Mutating a minibinder against Ignicoccus hospitalis THEP1

The target is the nucleoside-triphosphatase THEP1 from Ignicoccus hospitalis.

Target sequence: MWCLAITGPPGAGKSTLARKVVEELKKAGLKVCGTSCPDVREGGRRVGFLIVDVEDGSRAWLARVDCEGPRVGRYKLCPGAEEVGVRALSKDCDVYLIDEIGPMELKLPKLREAMLRVVSGNKPFVAVYHARLRDEEFLRALSRCHKIFVTKDTREEAWKEALEALSSFSP

Starting binder: MSREQVERLVRVLREDFPEDLARFIARYLIRKYSHVKDIRELVRLVEEFVREFRRLDEEERGQ

Co-folded model of the target and the binder:
Amino acid sequence: MWCLAITGPPGAGKSTLARKVVEELKKAGLKVCGTSCPDVREGGRRVGFLIVDVEDGSRAWLARVDCEGPRVGRYKLCPGAEEVGVRALSKDCDVYLIDEIGPMELKLPKLREAMLRVVSGNKPFVAVYHARLRDEEFLRALSRCHKIFVTKDTREEAWKEALEALSSFSP
Amino acid sequence: MSREQVERLVRVLREDFPEDLARFIARYLIRKYSHVKDIRELVRLVEEFVREFRRLDEEERGQ
């Protein structure tokens, strides 16, 4: 089963690379499902993060400074985020995107289980993961994947590596 | 590039990164700083890389 694992520093272009890969998979006629977790800025200042179902666009706040859930840094996890992520990853699709396996997402137990089910399952996937990931079950599941480390200096090389990984894709 | 140099950098990097990624980053940084001949200076540059990575993480999460 084919998989691609993307990591690197914050702001290096990991989500952009993942989106480009997903675009190629869609051009090949595959149904792609999954989650993305973009930040939200107000006046140039980050106020929180969303969780977005990439197939149908439904979304919720993942984290905000003024939510009520568990703290991750200065943010608190928000109600409704877990349900959006779990539903997105429970759809029957050809390929899954998880952007990102990271500190906020891993604190939502049902979302963690849904993500782990995908990366341990029978379907191909693209995963962006936090470079300081310590969760052993995820590290084990990702160990078999094509791996790309993205930096601002290496974005062109990263895309060439992604194209090489795509060339080995066989549904 | 010597195996000894890679292992020395991996020891610094593995405190923050999983083993496979630490080895990848070590090789990447050795190539990036291929002009640096002094291993002590190379180690300091790798330590700066780790500090900058930590700073970006903290800035993203606001810690």
């Amino acid at each position: 089963m084919w998989c691609l694992a993307i990591t690197g520093p914050p702001g290096a272009g990991k989500s952009t690379l993942a989106r480009k890969v997903v675009e190629e998979l869609k051009k090949a006629g595959l149904k792609v499902c999954g989650t993305s977790c973009p930040d939200v800025r107000e006046g140039g200042r980050r106020v929180g993060f969303l969780i977005v179902d990439v197939e149908d666009g439904s979304r919720a706040w993942l984290a905000r400074v003024d939510c009520e859930g568990p703290r991750v840094g200065r943010y608190k996890l928000c109600p409704g985020a877990e349900e959006v992520g779990v539903r997105a990853l429970s759809k029957d699709c050809d390929v899954y995107l998880i952007d990102e396996i990271g500190p906020m997402e891993l604190k939502l137990p049902k979302l963690r289980e849904a993500m782990l089910r995908v990366v341990s399952g029978n379907k191909p996937f693209v995963a962006v993961y936090h470079a300081r990931l310590r969760d052993e079950e995820f590290l084990r599941a990702l160990s078999r994947c094509h791996k790309i480390f993205v930096t601002k200096d290496t974005r062109e090389e990263a895309w060439k590596e992604a194209l090489e990984a795509l060339s080995s894709f066989s549904p | 590039m010597s195996r000894e140099q890679v292992e020395r950098l991996v020891r610094v990097l593995r405190e923050d990164f999983p083993e496979d990624l630490a080895r990848f980053i070590a090789r990447y940084l050795i190539r990036k700083y291929s002009h640096v001949k002094d291993i002590r200076e190379l180690v300091r540059l790798v330590e700066e890389f780790v500090r900058e990575f930590r700073r970006l993480d903290e800035e993203e999460r606001g810690q």

All structures and binding effects here are predicted by computation, not measured in a lab.

The first variant is F49Y, in binder helix 3, where the phenylalanine only grazes target F149. Set against the starting design, its predicted binding is indistinguishable, so the start stays. The tyrosine is just as peripheral. Binder D20 gains a salt bridge to target K147 while binder Y28 loses target T151 and T154, changes that may cancel out.

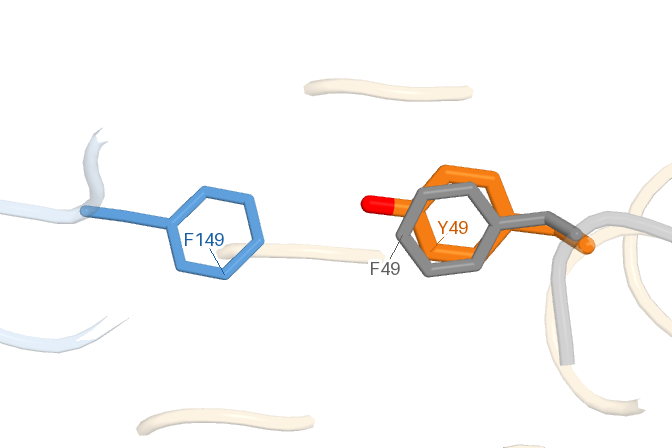
F49Y near target F149, with the old side chain gray, the new one orange and target residues blue. Only one of the repeated predictions is pictured each time, with dashes for its possible hydrogen bonds; the description keeps to bonds found in a majority of the models.

D16E lengthens a helix 1 aspartate that forms a salt bridge with target R132. Predicted recognition of the target is poorer, and the mutation is dropped. Glutamate keeps the bridge, and contacts even appear elsewhere, so the contacts don't explain the loss.

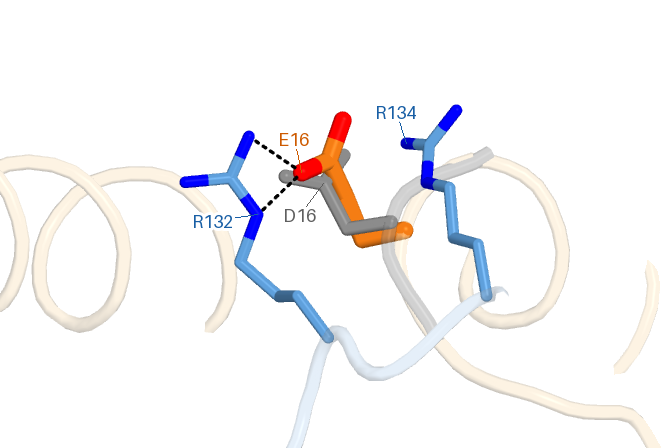
D16E beside target R132 and R134.

F49Y/F53H pairs the earlier tyrosine with a change at binder F53, which lies against target G8, P9, P10, A131 and R132. When the pair is introduced, predicted binding improves, making this the best design so far. H53 keeps only P9 from that patch, and Y49 still just brushes target F149. Since F49Y alone is neutral, the smaller, more polar histidine may be what helps, though it could depend on the tyrosine.

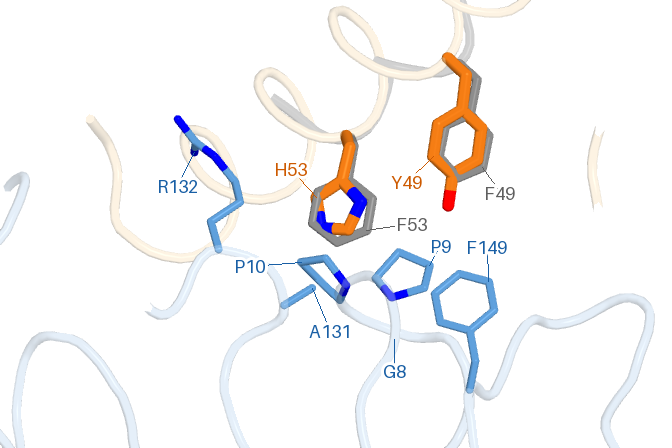
F53H and F49Y with target G8, P9, P10, A131, R132 and F149.

D20E/Q63R changes a helix 2 aspartate that hardly reaches target K147 and the terminal glutamine, which rests on target G73. The prediction marks the pair as slightly affinity-reducing, and it is not kept. E20 makes a salt bridge with K147, and R63 reaches target P103 and H130. However, binder E60 and R61 lose backbone hydrogen bonds to target R46 and R74, which may outweigh those gains.

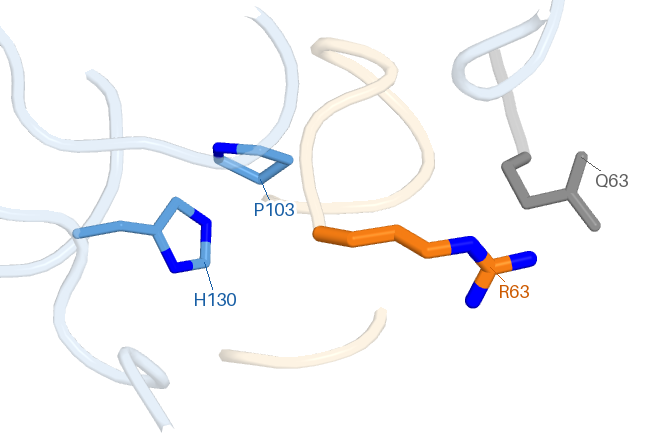
Q63R with target P103 and H130, the old binder superimposed on the new pose.

V50I enlarges a helix 3 valine that has no lasting contact with the target. Judged against the best design so far, the computed effect is a reduction in binding, so valine stays. Isoleucine doesn't engage the target either, but binder F24 loses target F149, and binder K32 loses its salt bridge to target D153. The extra bulk may shift how the helices sit together.

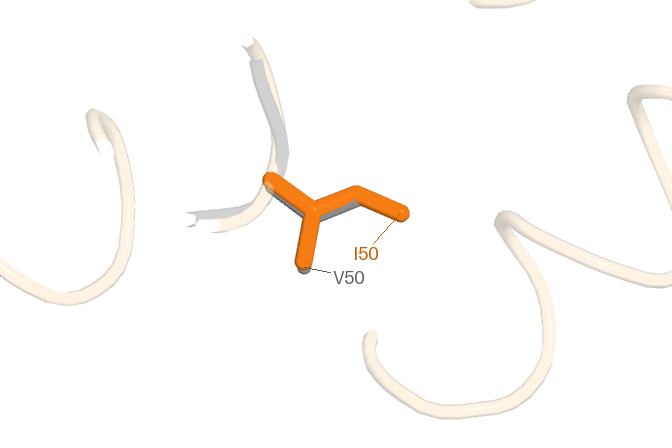
V50I, with no target residue close enough to draw.

P18N/L56Y replaces the binder loop proline that touches target L139 and the helix 3 leucine that touches target P10. Modelled recognition is far poorer than in the best design so far, and both are discarded. N18 hydrogen-bonds to the backbone of target A131, and Y56 covers target P10 and G11, but binder D16 and F17 both let go of target R132. Losing proline's rigidity could reshape the loop, though the tyrosine may share the blame.

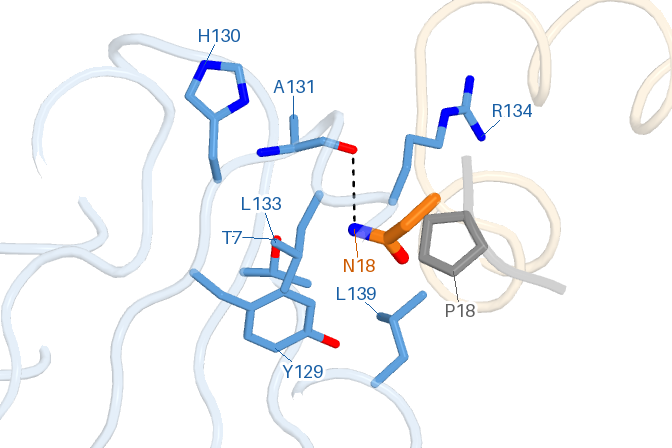
P18N among target residues including A131, L133, R134 and L139.

V46A trims another helix 3 valine with no persistent target contact. Set against the best design so far, its predicted binding is slightly superior, and it is carried forward. Alanine also stays off the target, but binder D57 recovers a hydrogen bond to target H130 that disappeared with F49Y/F53H. A small adjustment of helix 3 is a plausible cause.

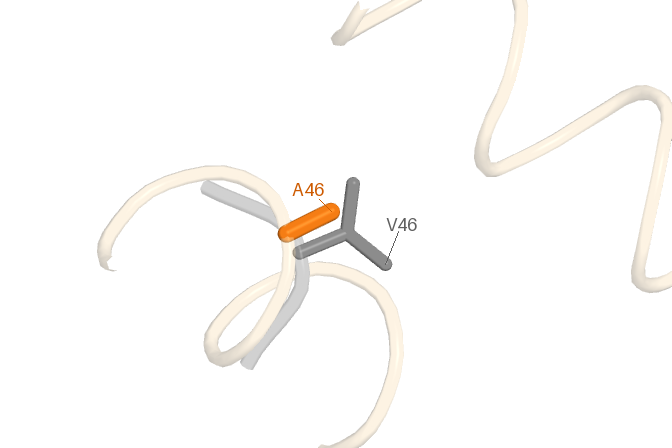
V46A, with no target residue near enough to show.

I39L swaps isomers at a helix 3 position that makes no regular contact with the target. Predicted recognition is intact but no better, so isoleucine remains. Leucine makes no steady contact either. The hydrogen bond to target H130 passes from binder D57 to R61, perhaps a roughly even trade.

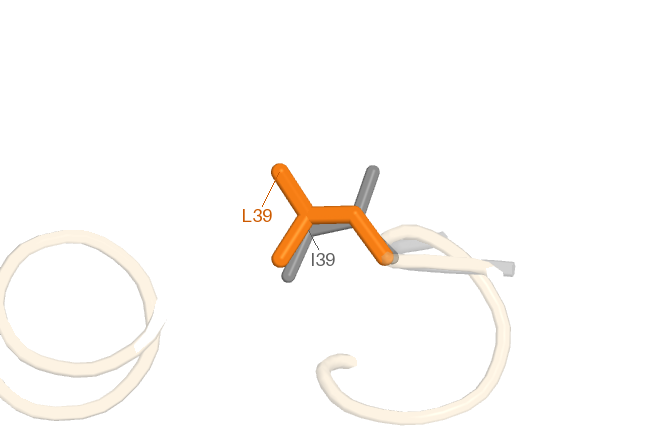
I39L, with no target residue within drawing range.

D16E/H53L changes two binder residues that both lean on target R132, with D16 also forming a salt bridge to it and H53 also touching target P9. When the pair is introduced, computed binding is greatly weakened, and neither is kept. E16 retains the bridge and L53 retains P9, but neither nestles against R132 any longer. A close fit around that arginine may matter as well as charge pairing, although the two effects aren't separated here.

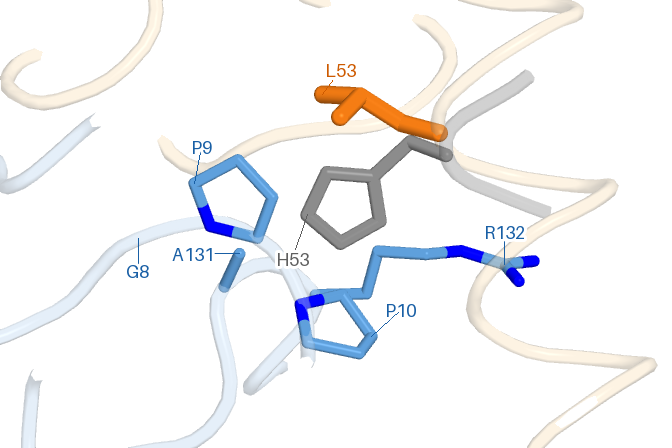
H53L with target G8, P9, P10, A131 and R132.

E60W replaces a glutamate near the end of helix 3 that touches target P10 and has a backbone hydrogen bond to target R46. It is predicted to be mildly affinity-enhancing and joins the best design so far. Tryptophan keeps both interactions and spreads over target D39, R46 and F49, while binder R61 gains a salt bridge to target E105. Burying more surface under the large ring probably helps.

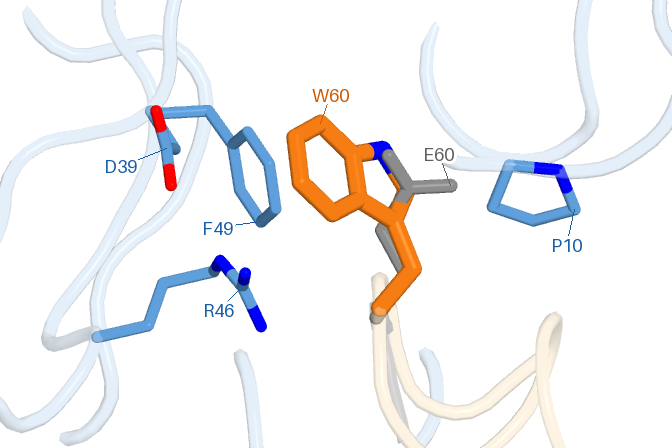
E60W with target P10, D39, R46 and F49.

L56E/D57E alters two helix 3 neighbors that sit on target P10, with D57 also making a hydrogen bond to target H130 and a salt bridge to target R132. The modelled effect is a large reduction in binding, and the pair is rejected. E56 only skims target P9 and P10, and E57 keeps P10 and H130 but loses the bridge. Giving up the nonpolar contact, the charge pair or both could account for it.

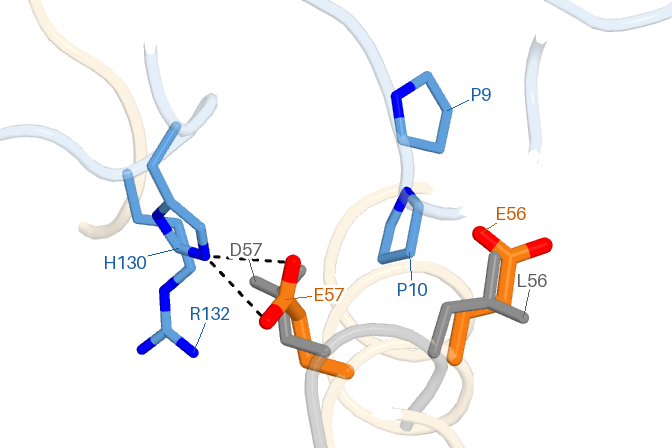
L56E and D57E with target P9, P10, H130 and R132.

D16E now comes alone in the W60 background, where the aspartate both lies against target R132 and pairs with its charge. Predicted recognition is poorer than in the best design so far, so D16 stays. Glutamate bridges to both target R132 and R134, but the close packing on R132 goes, as does the bridge from binder R61 to target E105. The shorter acid seems to fit better, even when the longer one finds an extra partner.

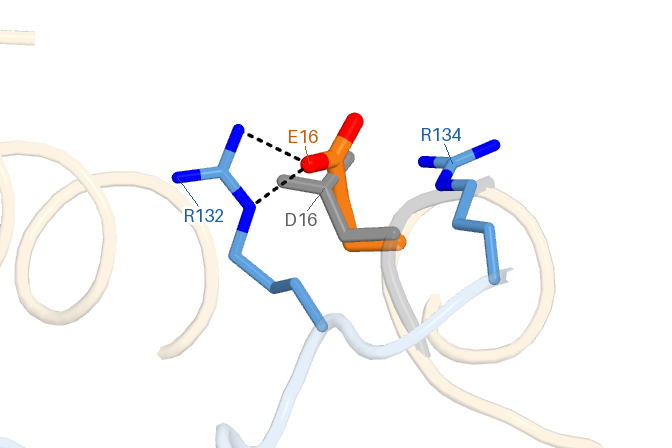
D16E with target R132 and R134.

L21H/R61M changes a helix 2 leucine seated on target T7, A131 and F149, and a helix 3 arginine that touches target F49 and M104 and pairs with target E105. Set against the best design so far, its computed binding is inferior, and it is dropped. H21 has the same neighbors as leucine. M61 gives up the salt bridge but adds target V72 and backbone hydrogen bonds to target R74. A polar ring may suit the largely nonpolar patch less well, or the lost bridge may be the cost.

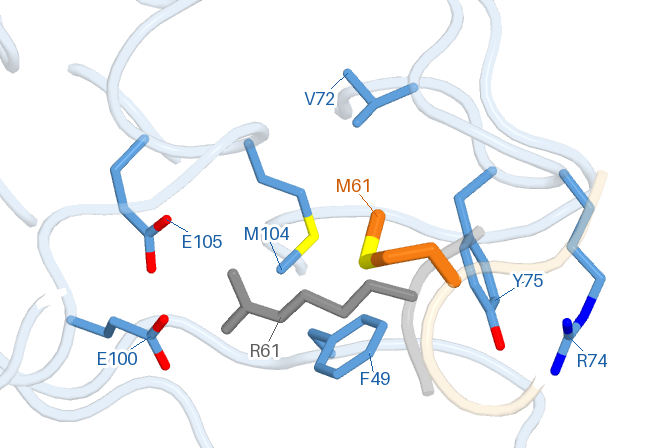
R61M among target residues including F49, V72, R74, M104 and E105.

F24R/W60E replaces the helix 2 phenylalanine resting on target F149 and removes the tryptophan covering target P10, D39, R46 and F49. Predicted recognition is slightly better, and this becomes the best design so far. R24 hydrogen-bonds to the backbone of target K147 and forms a salt bridge with target E161, while E60 still reaches P10, R46 and F49. Because W60E undoes an earlier mutation, this design differs from the V46A variant only by F24R. That points to the arginine, presumably through its new polar contacts.

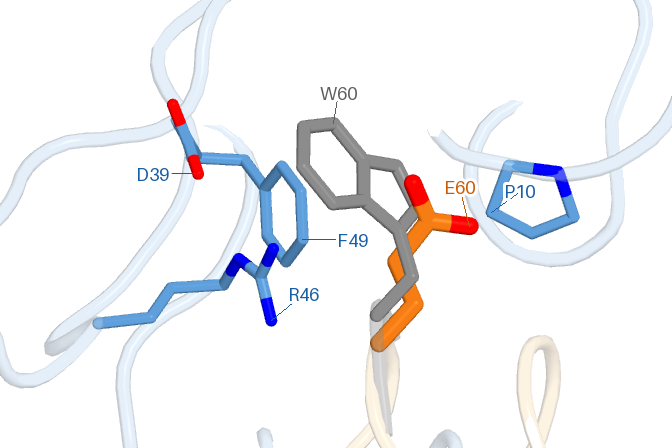
W60E with target P10, D39, R46 and F49.

R24F/Y49F restores two starting phenylalanines, replacing the arginine linked to target K147 and E161 and the tyrosine that grazes target P9 and F149. When both are introduced, predicted binding is weakened, so R24 and Y49 stay. F24 returns to F149 without the polar links, binder F49 remains marginal, and binder D20 loses its salt bridge to K147. This fits a useful role for R24, although Y49F may contribute.

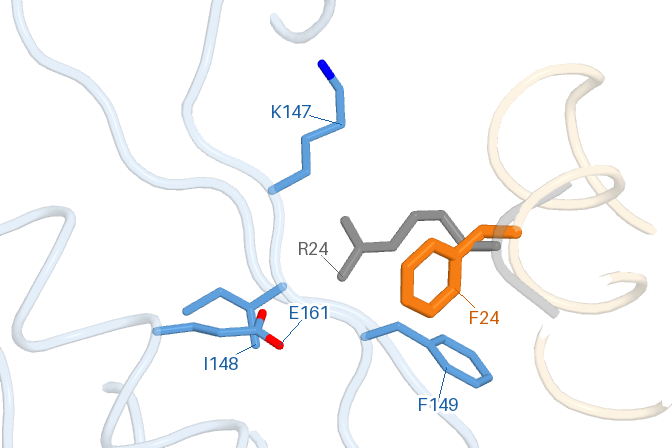
R24F with target K147, I148, F149 and E161.

Y28R replaces a helix 2 tyrosine that lies across target F149, T151, D153 and T154 and hydrogen-bonds to D153. The prediction marks it as strongly affinity-reducing, and it is not kept. Arginine forms a salt bridge with D153, hydrogen-bonds to T151 and touches T154, but leaves F149. A flexible charged chain apparently cannot substitute for the ring's broad packing.

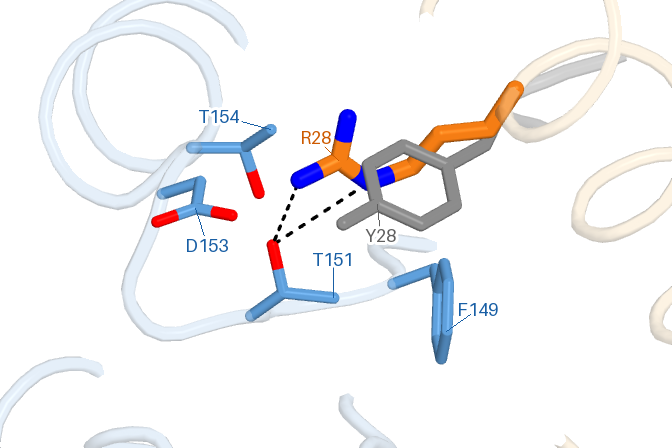
Y28R with target F149, T151, D153 and T154.

The best design overall is F24R/V46A/F49Y/F53H. It is predicted to bind far better than the start, and its interface is modelled with confidence.

Final binder: MSREQVERLVRVLREDFPEDLARRIARYLIRKYSHVKDIRELVRLAEEYVREHRRLDEEERGQ

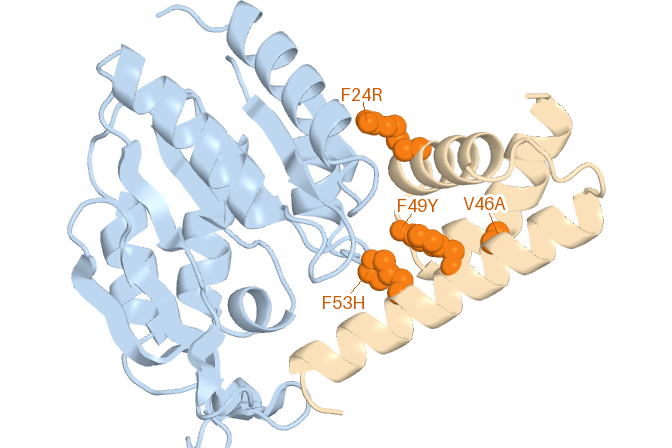
The final complex, with the target pale blue, the binder pale orange and side chains that differ from the start as orange spheres.

Along binder helix 2, the predictions favor nonpolar L21 and I25 and aromatic Y28 around target F149. Charged residues flank that patch, with binder D20, R24 and K32 pairing with target K147, E161 and D153, respectively. Arginine suits position 24, where it reaches both an acid and the target backbone, but not position 28.

Around target R132, they favor short acids at binder positions 16 and 57, alongside F17 and H53, with binder P18 on target L139 and binder L56 on target P10. The preferences at 18, 21, 53, 56 and 57 come from paired mutations and are less certain. Binder position 60 accepts glutamate or tryptophan. Away from the interface, the smaller option is favored at both 46 (alanine) and 50 (valine).

The predictions argue against lengthening binder D16, removing the ring at 28 and, more tentatively, replacing P18 or making L21 or L56 polar. A new salt bridge is not enough reason to keep a mutation, since several variants gain one and are still expected to bind less well.